The target was a plasmid stabilization system protein from Pseudomonadota: MPAKPRLEWRPQASADLLQIVATIANDNPDAAQALKDEIEAKVGKLPDHPKLYKPSVRVKGLRELVVRSNYIVFYRESLERVEVVNVIHARRQLPPKGGRA

The starting binder was a nanobody, numbered sequentially along its chain: QVQLQESGGGLVQAGSSLRLACAATGSSISGYIVGWYRQAPGKQRGMVAIISPSGGAFYADSVKGRFTISRDNAKNTVYLQMNSLKPEDTATYYCHALDSSRRGLGGDRPSYWGQGTQVTVSS

In silico complex, binder last:
């Protein structure tokens, strides 16, 4: 069997993606499908290259896969697994930094 | 505190239709993202369809054009109309309700699963 890590999605990461997709699907179901497919495809390649994306400066111990400049997949990698921790829309779901922006 | 009960499963021939219902009790699910998921033996559970509180629906590619999700908030119930059923649709179907009132990074989003209803499609 290959020694590459397993890909796992935390329940909250799966929920994050569902909420993003459901929100887009209210207005444009095809765009929702395209985004879901792109995120899942890029995440699906992580076991082959677990360290491909930069470590997060926001959350220690995680890496950030950015999709379309405004969706961030936070993940953790180890020898045994790649774990998707959260998926956020950068403008709407990041914690505020001492003010609204 | 939401309890979900699925119904409407059964054994049908390919090409038939079924309508699943997910009835909720305990609290209103009108503010929840509600979805149907399915799991065949030896496979991981996969999303079939979801519906937002506003009624926006999203479908897995394998069911687009054949399945329709809808909600009736007065009955606190979500439906999955399944048309043109194929043997590949054979699975246990689970209802899932996710509280959509929380946003941003967070670990605790209450969600609830039903016990599932079996759908078997014979060729």

The site took in a target helix bearing A15, D16, L18 and Q19, along with a patch of strands around F74, N86 and I88. The structures and outcomes here were all computed, and nothing was measured at the bench.

The first step combined S52H, F58H and R109S. The binder's S52 had hydrogen-bonded to target N26, F58 had rested against a patch including V21 and A32, and R109 had formed a salt bridge with D16. The predicted effect was negative. No reliable pose emerged, perhaps because both a hydrophobic contact and a charge pair were disturbed.

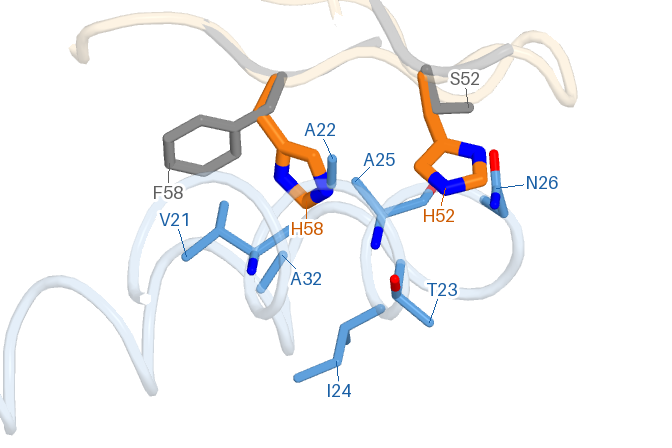
F58H and S52H near target V21, N26 and A32, with old side chains gray, new ones orange and the target blue. Throughout, dashed lines are the polar contacts of just the one model drawn; some don't hold up in repeat predictions, and the text doesn't count them.

Next came S52L and L105R. S52 had bonded to target N26, while L105 in CDR3 had lain against F74, N86, I88 and P95. The pair came out behind in the prediction. Its placement was uncertain, and a charged arginine probably suited that largely hydrophobic patch poorly.

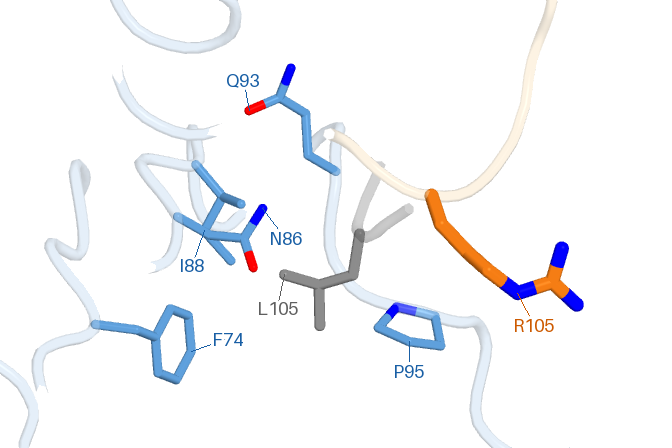
L105R beside target F74, N86 and I88.

L98I, S101G and G104R all fell in CDR3. Only L98 had made steady contact, with target A15. Together they were predicted to boost binding greatly and were kept. I98 reached target Q12 as well as A15, and the pose shifted, bringing binder M47 and F58 against target L18. Neither G101 nor R104 found a steady partner, so the trio may have worked by reshaping the loop.

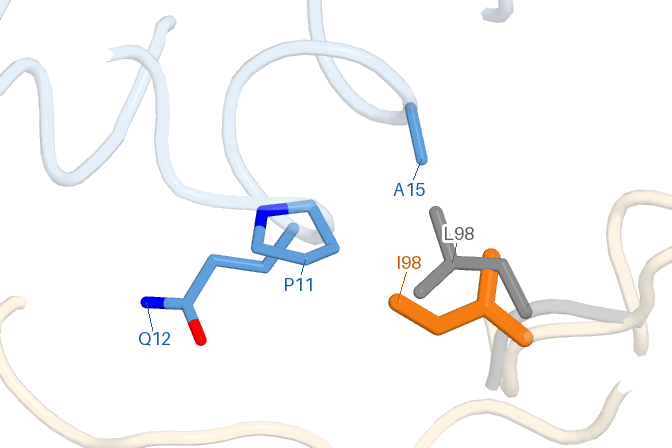
L98I with target P11, Q12 and A15.

S52I and G106K followed. S52 now only grazed target Q19, while G106 made backbone hydrogen bonds to R10 and N86. The variant was far inferior by the score and had no dependable pose. Glycine may have allowed a close backbone approach that lysine obstructed.

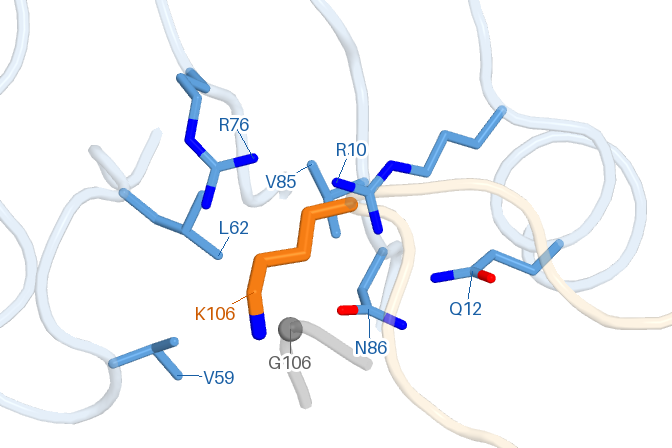
G106K among target R10, V85 and N86.

Y59F and S111D changed two peripheral residues: Y59 had no steady partner, and S111 only brushed target P11. The predicted effect was positive, and both were carried forward. D111 settled against P11 and F59 skimmed target Q33, while binder I98 left target A15. These small adjustments did not clearly explain the gain.

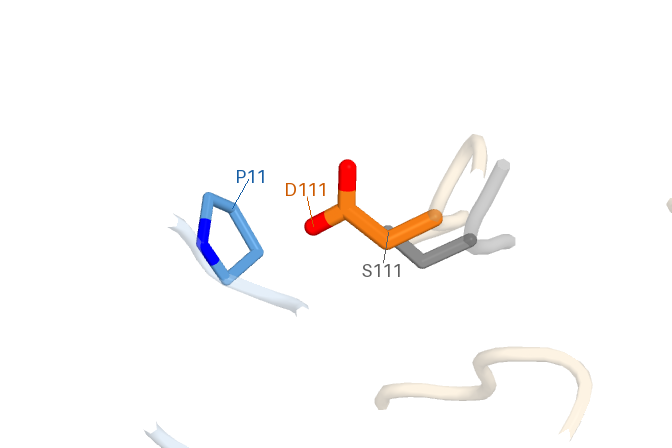
S111D next to target P11.

The next step paired S100N with R109N. S100 had lightly touched target Q19, and R109 had held Q12 through hydrogen bonds and D16 through a salt bridge. The prediction came out about level, so neither was kept. N100 bonded to Q19 and N109 to Q12, but the salt bridge and binder G107's bond to Q12 disappeared. Gains and losses may have cancelled.

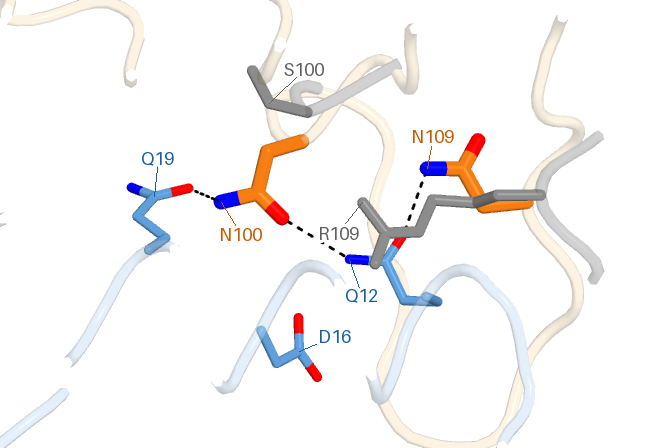
R109N and S100N with target Q12, D16 and Q19.

R103I and R109K replaced two arginines, one grazing target V87 and I88, the other engaging Q12 and D16. The changes were predicted to impair binding. I103 leaned on target I88 and Q93, while K109 touched Q12 without hydrogen bonds or a salt bridge. Positive charge alone apparently could not reproduce arginine's interactions.

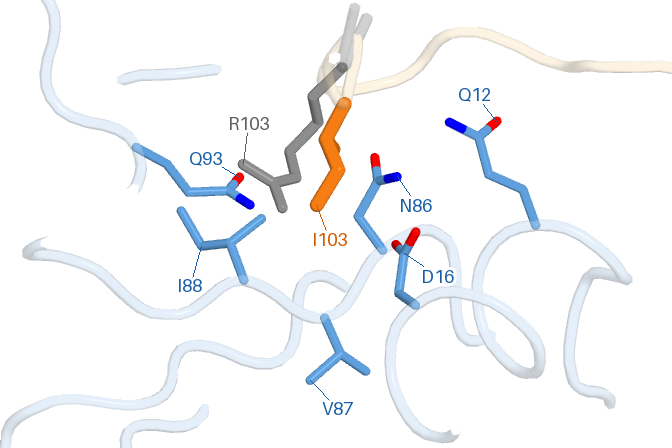
R103I near target V87, I88 and Q93.

F58Y arrived with R109S. F58 had covered a broad patch including target L18, V21 and A32, and R109 still held Q12 and D16. This variant was inferior by the score. Y58 hydrogen-bonded to target Q33 but left A32. S109 kept a bond to Q12, yet the salt bridge went, as did binder G107's bonds to target R10 and Q12, suggesting a loosened CDR3.

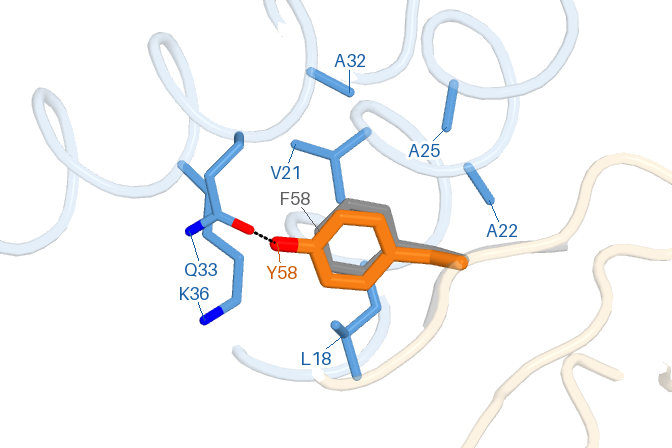
F58Y against target L18, V21, Q33 and K36.

Then came I50K and G107L. I50 had rested on target L18, and G107's backbone had bonded to R10 and Q12. The predicted effect was strongly negative. K50 still touched L18, but L107 kept only the Q12 bond, and binder M47 and F58 lost contacts. A charge beside leucine, crowding in the loop, or both could have been responsible.

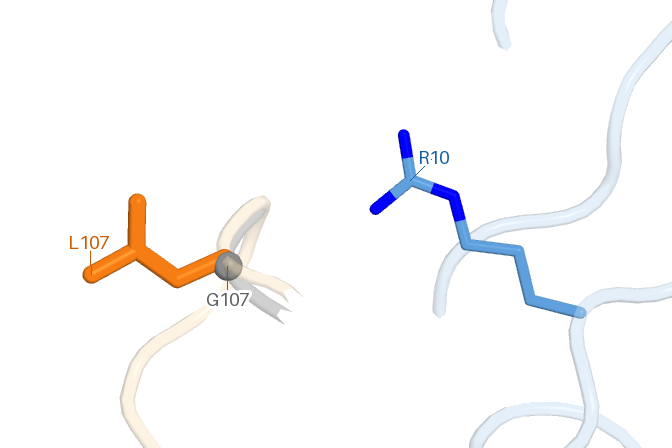
G107L beside target R10.

I33N, G56I and G106D spanned all three CDRs. I33 had lain against target A15 and Q19, G56 had skimmed A22 and N26, and G106's backbone had bonded to N86. The set came out far behind in the prediction. In a different pose, N33 bonded to target Q19 and T23, I56 met A25 and P29, and D106 had no steady partner. The new contacts apparently could not compensate for the lost arrangement.

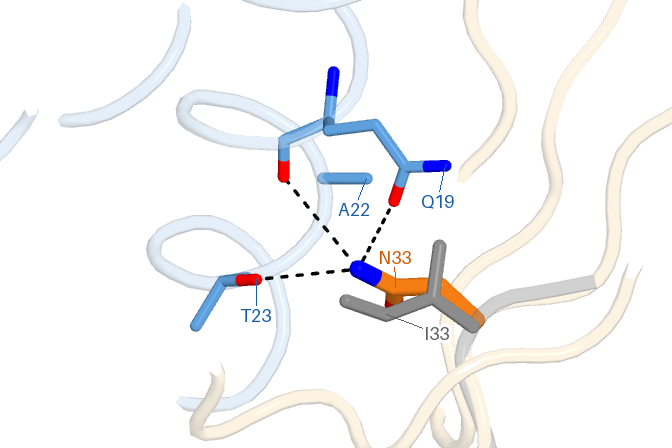
I33N with target Q19, A22 and T23.

G56V was tried with R109N. G56 had made only glancing contact with target A22 and N26, whereas R109 engaged Q12 and D16. The pair was predicted to improve binding and became the best design so far. V56 nestled against target L18 and A22, and N109 held Q12 through backbone and side chain. The pose shifted, bringing binder Y37 onto target P11, I50 onto S14 and S52 onto L18. Since R109N had come out level alongside S100N, valine's hydrophobic contact plausibly contributed, though neither change was tested alone.

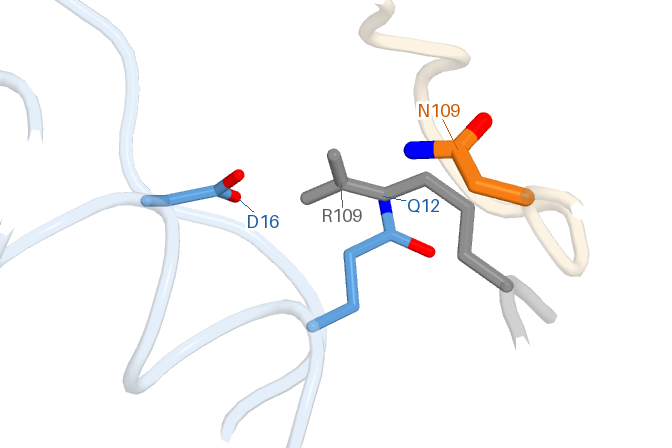
R109N near target Q12 and D16.

I98E and L105G altered the isoleucine on target Q12 and the leucine on V59, F74, N86 and I88. They were predicted to diminish binding sharply, and the binder could not be placed reliably. Glycine probably left the hydrophobic patch uncovered, while glutamate may have added an unwelcome charge.

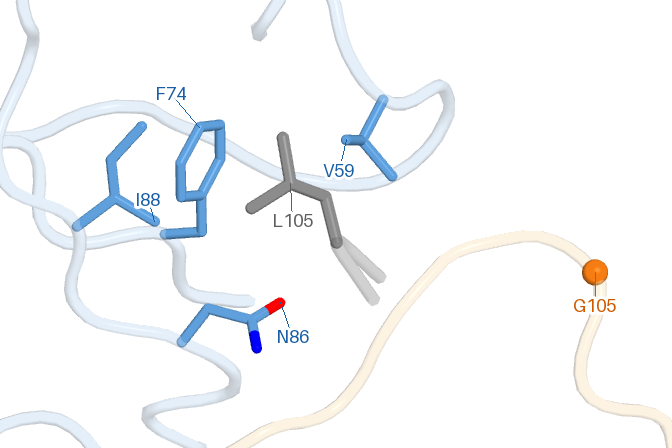
L105G among target V59, F74, N86 and I88.

P53S and D108Q came next. P53 had just brushed target Q19, and D108 had formed a salt bridge with R10. By the score, the result was far inferior. No trustworthy pose remained. Losing the charge pair was a plausible cause, although removing proline could also have relaxed CDR2.

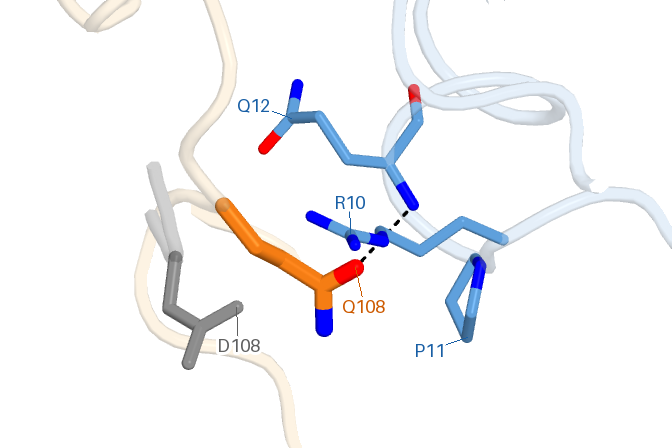
D108Q with target R10, P11 and Q12.

G107R and N109R replaced a glycine grazing target R10 and Q12 and the asparagine bonded to Q12. The prediction put this variant behind. R109 regained its salt bridge with target D16 and bonded to Q12's backbone, but R107 found no steady partner. The bridge apparently did not offset a bulkier loop or reduced contact with Q12.

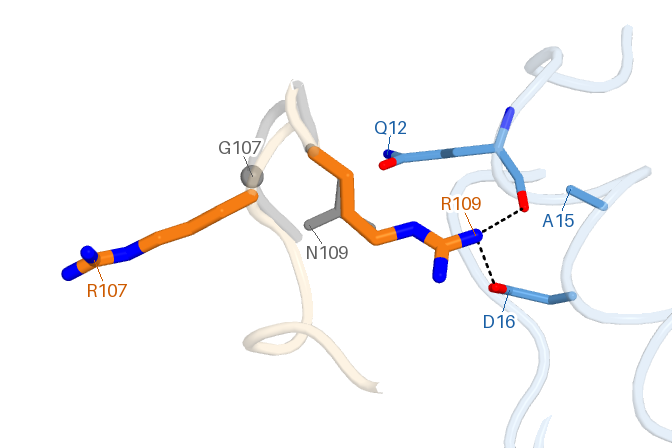
N109R and G107R near target Q12, A15 and D16.

H96T accompanied L105V. H96 had rested on target P11, and L105 on the patch around F74. The predicted effect was negative. The binder took a different pose, with T96 lacking steady contact and V105 touching target L94 instead. Valine may have been too short for the original patch, though losing the P11 contact could also have mattered.

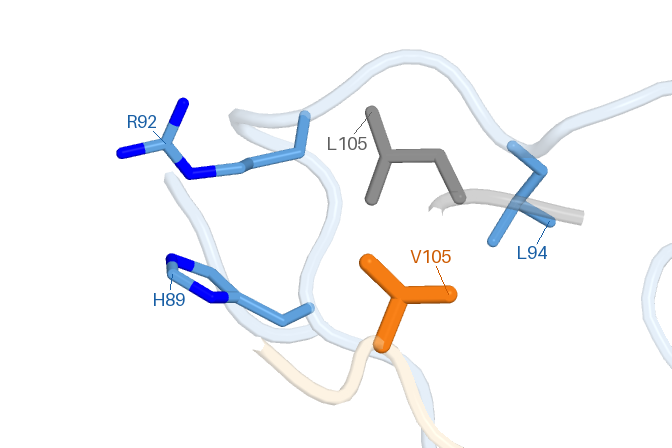
L105V beside target H89, R92 and L94.

Another step combined R104G, G107R and N109R. R104's backbone and N109 had both bonded to target Q12, which G107 grazed. These changes were predicted to impair binding severely. R109 paired with target D16, but G104 and R107 had no steady contacts, and the shifted pose lost bonds to target V87 and N86. Only R104G separated this from the milder setback with G107R and N109R, suggesting that R104 helped organize the loop in that setting.

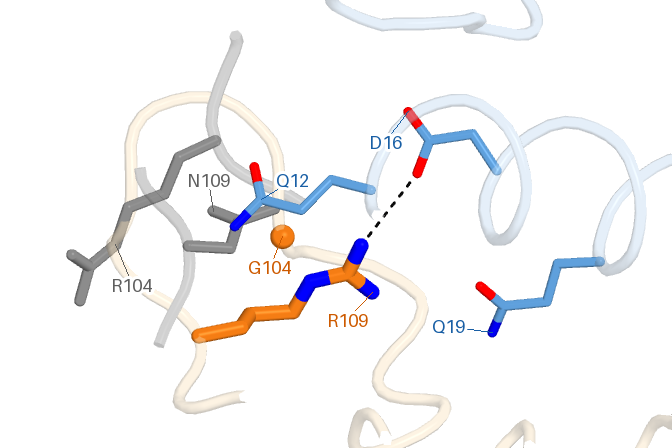
N109R and R104G with target Q12, D16 and Q19.

The best design overall carried G56V, Y59F, L98I, S101G, G104R, R109N and S111D, and came out far ahead of the start in the prediction, with a confidently modelled interface: QVQLQESGGGLVQAGSSLRLACAATGSSISGYIVGWYRQAPGKQRGMVAIISPSGVAFFADSVKGRFTISRDNAKNTVYLQMNSLKPEDTATYYCHAIDSGRRRLGGDNPDYWGQGTQVTVSS

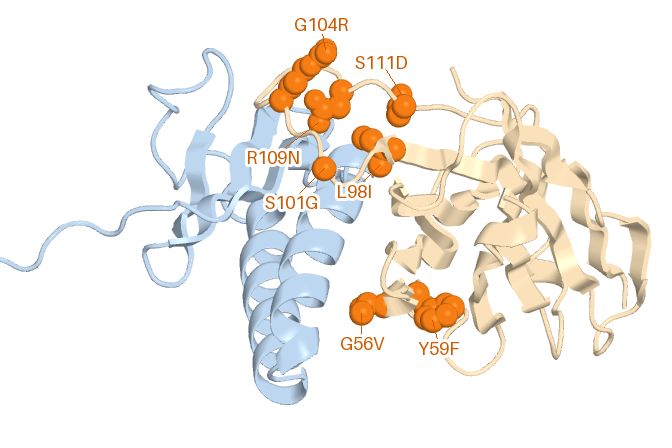
The final complex, with the target pale blue, the binder pale orange and changed side chains as orange spheres.

Against this target, the predictions favored hydrophobic side chains at binder positions 33, 50, 56 and 58 around target L18, with Y37, H96 and W113 against target P11. In CDR3, they favored leucine at 105 for the F74 patch, aspartate at 108 opposite R10, and I98, N109 and the R104 backbone around Q12. Binder R103 supplied the final salt bridge to target D16, so position 109 did not need a charge. Although changes always came in groups, the predictions argued against putting charges on the hydrophobic contacts, shortening L105, neutralizing D108, or adding bulk at G106 and G107.